# Fitting a minibinder to the glutaredoxin-like protein NrdH

This site on NrdH from Eubacteriales posed a mixed chemical problem. A binder had to cover a hydrophobic patch bordered by basic side chains, while replacing the hydrogen bonds that exposed loop backbone would otherwise make with water. All structures and binding outcomes here were computed, not measured.

Target sequence: MEKVIVYTSNSCTYCTAVKNYLKQNDVEFEERNVSKPEYRKELINLGFMSVPVLKIGDEVIKGFDINAINNSLGL

Starting binder, 91 residues: NKNKKSSESSGEGAEYYDEDFVRDSLKDIFEENDADKAMDEIEKILEKNFPDFMRKSKEDAEKFLKKLRKEKKKGKDLDELAQRIVRFIFN

In the starting model, binder residues 14 to 18 formed a loop that hydrogen-bonded to the backbone of target Val51 and Phe64. Helix 1 laid Phe21 against target Val34, Arg40, Leu43, Ile44 and Met49, and helix 2 met the target loop from Gly47 to Met49. Each step altered the current lead, the best binder up to that point.

## Around target Met49

Tyr17 to Leu was predicted to bind worse than the starting design. Leucine kept the tyrosine's contacts with target Met49 and Ser50, reached target Val34 and Val51, and added a backbone hydrogen bond to Met49. However, the pose shifted, and binder Ala14 and Glu15 lost their original hydrogen bonds. The rearrangement apparently cost more than the new contacts repaid.

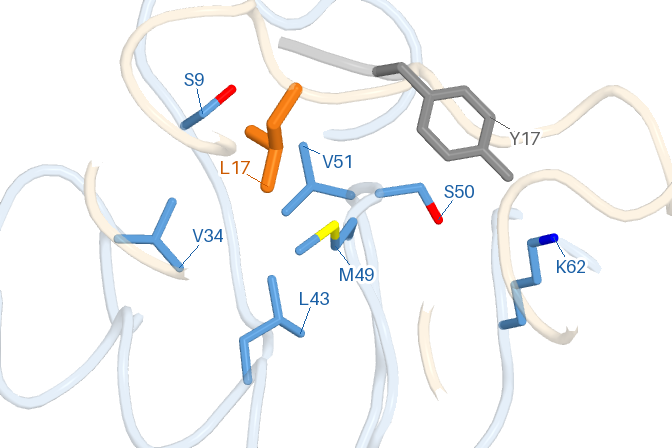
Tyr17 to Leu, with the old side chain gray, the new one orange, and target residues including Met49, Ser50 and Val51 blue. Dashes in these pictures mark polar contacts in a single prediction; only those that persist from model to model count as bonds in the text.

Ile45 to Val with Asn49 to Leu was modelled as strongly affinity-reducing. The shorter valine no longer reached target Ile44 or Gly47, and leucine could not replace the asparagine's hydrogen bonds to the backbone of target Gly47 and Met49. Either loss could have been responsible.

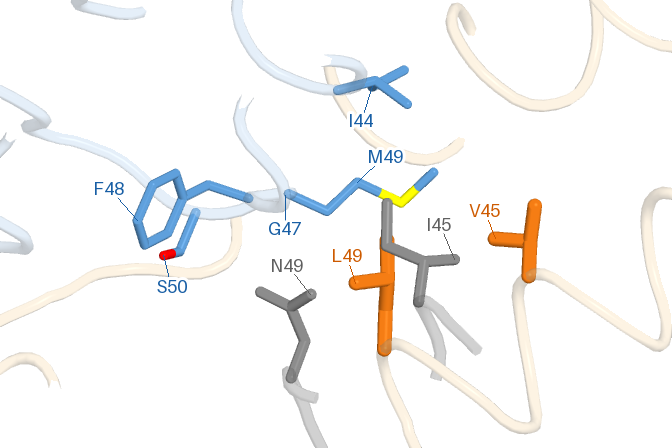
Ile45 to Val and Asn49 to Leu beside target Ile44, Gly47, Phe48 and Met49.

## Target Arg40 and the binder's scaffold

With binder Ser9 to Leu and Asp24 to Glu, the design was expected to bind much as before. Position 9 had no lasting target contact in either form, and both acids at position 24 rested against target Arg40. The starting design remained the current lead.

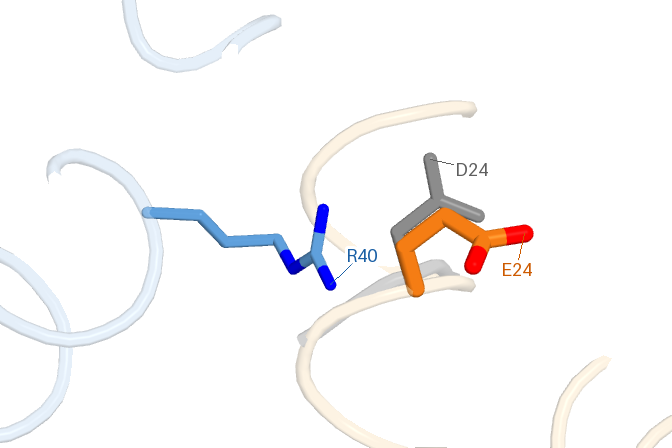
Asp24 to Glu next to target Arg40.

Judged against the current lead, binder Phe64 to Leu had a firmer predicted hold and was carried forward. Neither side chain at this helix 3 position steadily touched the target, and binder Ser25 lost its contact with target Arg40, so the contacts did not explain the gain.

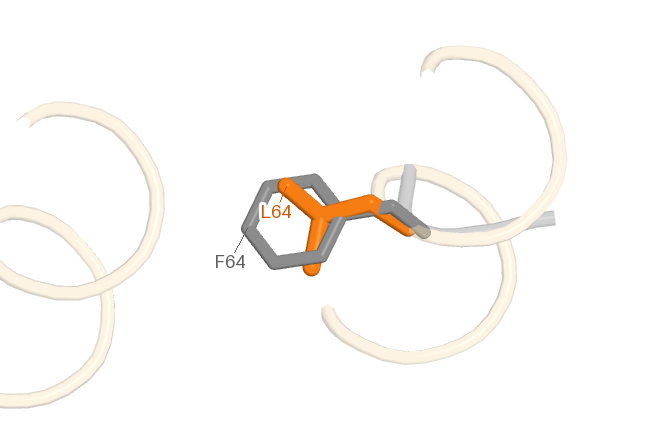
Binder Phe64 to Leu, with no target residue near enough to draw.

## The binding loop and its neighbouring helices

On substituting Asp18 to Tyr, computed affinity fell sharply. The aspartate had hydrogen-bonded to target Ser9, which the tyrosine only grazed, and binder Tyr16 and Phe21 also lost some packing. A compact hydrogen-bond acceptor probably suited the serine better than a bulky ring did.

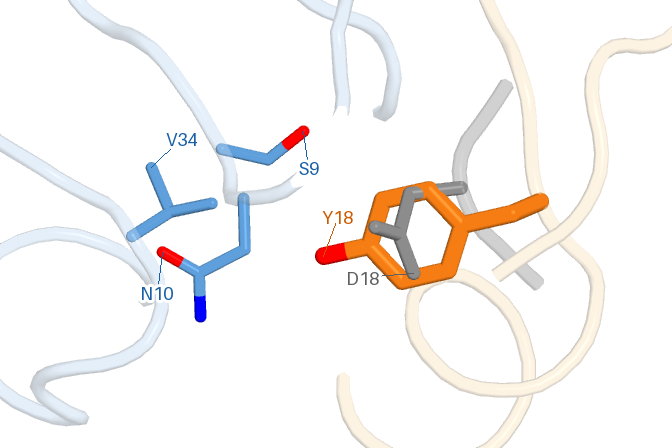
Asp18 to Tyr near target Ser9, Asn10 and Val34.

Ile45 to Phe came out far worse than the current lead in predicted binding. The ring still met target Ile44 and Met49 but gave up Gly47, while binder Tyr16 parted from target Val51 and binder Phe21 from target Ile44. Hydrophobicity alone seemed insufficient here, and the larger side chain may have propped the surfaces apart.

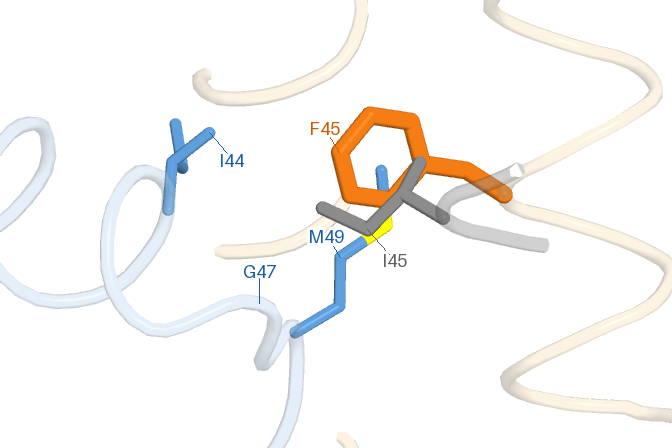
Ile45 to Phe against target Ile44, Gly47 and Met49.

The next step combined Gly13 to Lys, Tyr17 to Phe and Asp18 to Ser, and was predicted to reduce affinity severely. Previously, Gly13 had skimmed target Lys62 to Asp65, Tyr17 had covered target Met49 and Ser50, and Asp18 had bonded to target Ser9. The variant could not be placed reliably, leaving no new contacts to interpret.

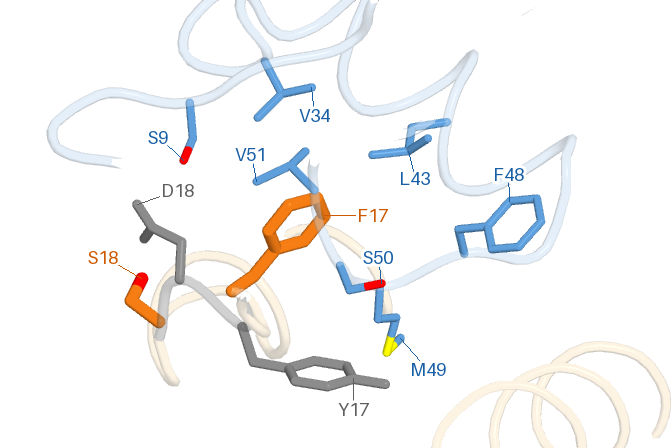
Tyr17 to Phe and Asp18 to Ser, with target Ser9, Met49 and Ser50.

With Ala14 to Tyr, Tyr17 to Met and Phe21 to Ala, the binder was expected to bind far less avidly. In a shifted pose, position 14 traded its backbone bond to target Phe64 for packing against target Ser50 and Lys62, and Met17 lay against target Leu43 and Met49. Ala21 merely brushed target Arg40. Removing the ring that had spanned the hydrophobic patch was a plausible cause, though it was never tested alone.

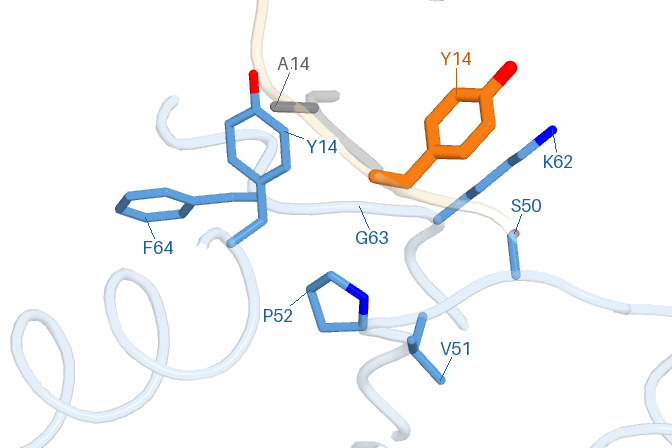
Binder Ala14 to Tyr among target Tyr14, Ser50, Lys62 and Phe64.

Set against the current lead, Glu15 to Asp, Val22 to Ala and Leu26 to Lys gave a much looser predicted hold. No trustworthy pose emerged. Glu15 had engaged target Ser50 and Lys62, and Val22 and Leu26 had both touched target Met49, so the methionine may have lost its nonpolar cover.

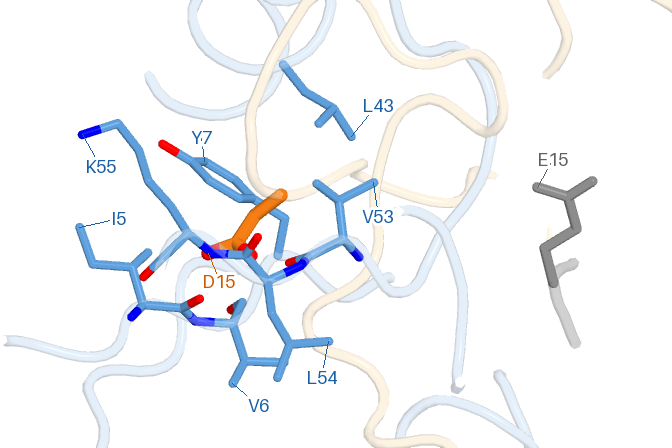
Glu15 to Asp, overlaid on the earlier pose, with target residues including Tyr7, Leu43 and Val53.

When Tyr16 to Arg, Tyr17 to Val and binder Leu46 to Asp came together, expected affinity dropped steeply. The tyrosines had lain along target Cys12 and Met49 to Val51, with the leucine at the fringe of Met49. The new pose was too uncertain to read, but losing both rings or putting a charge near the methionine could have contributed.

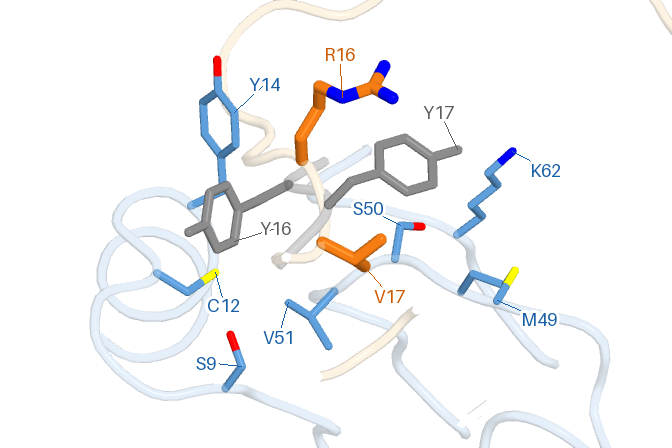
Tyr16 to Arg and Tyr17 to Val, overlaid on the earlier pose, with target Cys12, Met49 and Val51.

Ile45 to Pro with Lys48 to Ser was computed to bind far worse than the current lead. Proline retained only target Met49, and serine gave up the lysine's hydrogen bond to the backbone of target Leu46 and its packing against Gly47 and Phe48. Proline, which lacks a backbone amide hydrogen, may also have disturbed helix 2.

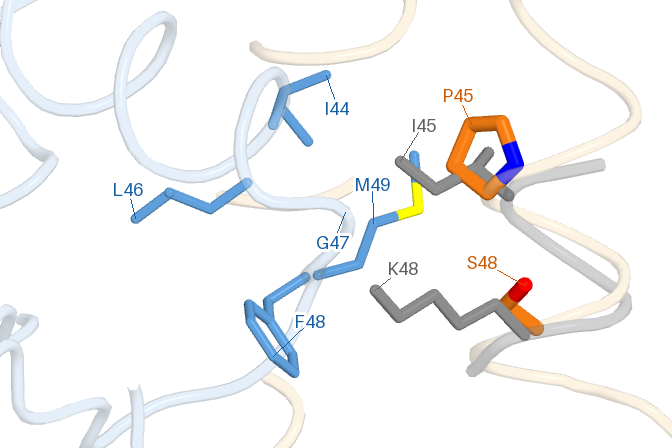
Ile45 to Pro and Lys48 to Ser beside target Ile44 and Leu46 to Met49.

## Along target Ser50, Lys62 and Ser9

Tyr17 to Glu was strongly affinity-reducing in the prediction. Glutamate abandoned target Met49 and Ser50 without finding a stable partner, and its neighbours Glu15 and Tyr16 lost their respective contacts with target Ser50 and Cys12. A carboxylate is costly to strip of water, and a methionine surface presumably offered little in return.

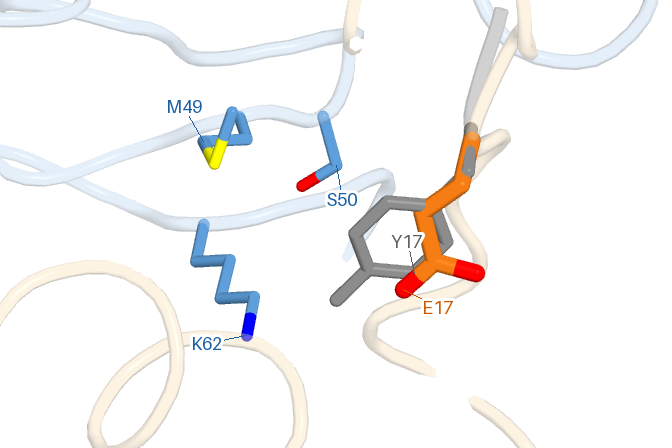
Tyr17 to Glu near target Met49, Ser50 and Lys62.

With Glu15 to Thr and Ser25 to Ala, the binder was predicted to bind more avidly, and both substitutions joined Leu64 in the current lead. Threonine still touched target Ser50 and Lys62, without the glutamate's hydrogen bond or salt bridge. Ala25 kept target Ile44 and regained Arg40. Alanine's preference for helices may have helped, but the two effects could not be separated.

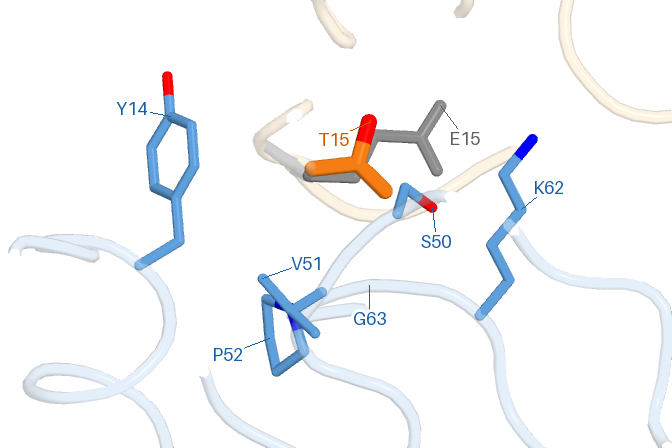
Glu15 to Thr with target residues including Ser50 and Lys62.

Relative to that new lead, Asp18 to Glu, Val22 to Leu and Phe50 to Tyr left the modelled hold far looser. Asp18 had bonded to target Ser9, while Val22 and, marginally, Phe50 had met target Met49. Every replacement was larger, suggesting crowding, but there was no dependable pose to check this against.

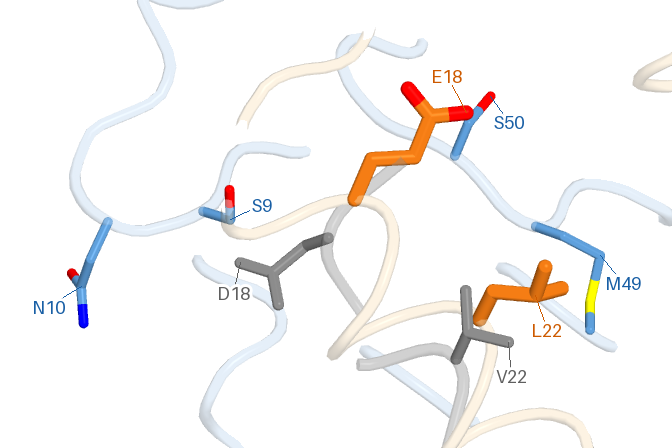
Asp18 to Glu and Val22 to Leu, with target Ser9, Asn10, Met49 and Ser50.

After Glu12 to Ser, Asp18 to Tyr and Leu26 to Ile, predicted affinity decreased greatly. Position 12 lost a salt bridge to target Lys62 and position 18 its hydrogen bond to target Ser9, whereas Ile26 stayed on target Met49. Tyr18 had already been damaging alone, which made it the likeliest cause.

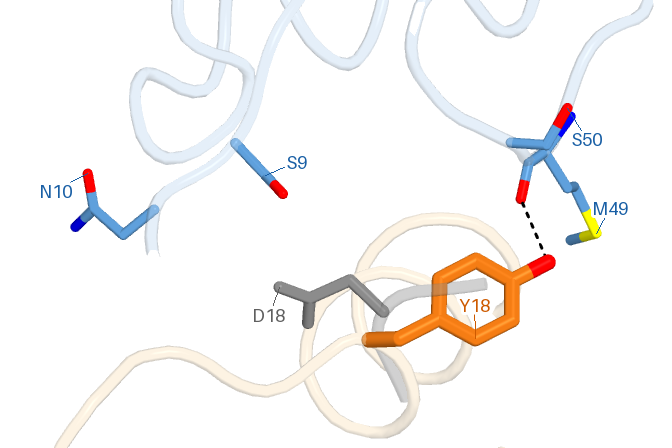
Asp18 to Tyr with target Ser9, Asn10, Met49 and Ser50.

Ala14 to Gly, Tyr17 to Phe and Ile45 to Leu together gave better predicted binding than the current lead and were kept. Gly14 preserved the backbone bond to target Phe64, and Phe17 covered target Met49 and Ser50 without needing a hydroxyl. Leu45 held target Gly47 and Met49 but released Ile44. Packing was also lost between position 14 and target Tyr14, and between Thr15 and target Ser50, so the contacts did not account for the improvement.

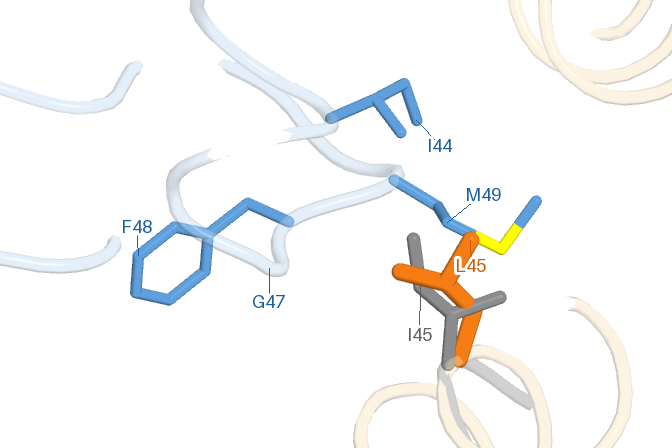
Ile45 to Leu beside target Ile44, Gly47, Phe48 and Met49.

## The interface as a whole

The best design carried Ala14 to Gly, Glu15 to Thr, Tyr17 to Phe, Ser25 to Ala, Ile45 to Leu and Phe64 to Leu, and was predicted to bind far better than the start, with a confidently modelled interface.

Final sequence: NKNKKSSESSGEGGTYFDEDFVRDALKDIFEENDADKAMDEIEKLLEKNFPDFMRKSKEDAEKLLKKLRKEKKKGKDLDELAQRIVRFIFN

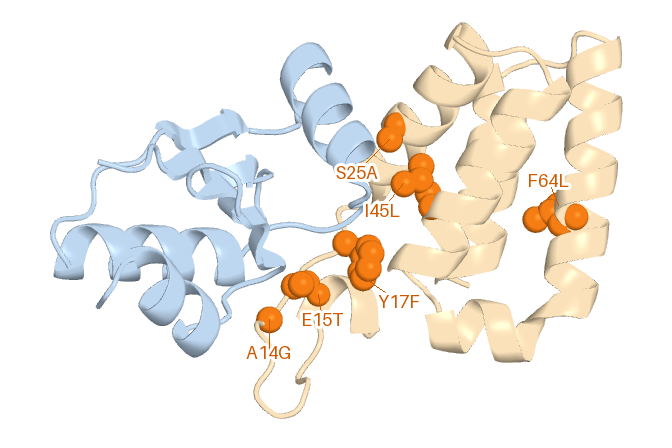
The final complex, with the target pale blue, the binder pale orange and the substituted side chains as orange spheres.

The predictions favored a binder loop that paired with the target's backbone through a small residue at 14 and through Tyr16, followed by an aromatic ring at 17 and aspartate at 18, facing target Ser9. Position 15 did not need a charge. They also favored nonpolar cover for target Met49 from Phe21, Val22, Leu26 and a leucine or isoleucine at 45. At the rim, binder Lys48 and Asn49 bonded to target backbone, while Asp28 and Glu32, never varied, paired with target Arg40 and Lys41.

The clearest things to avoid were leucine or glutamate at 17, tyrosine at 18 and phenylalanine at 45. Shrinking the hydrophobic side chains around target Met49, placing charges among them or removing the hydrogen bonds from helix 2 also fared badly in the predictions, though only ever in combined substitutions.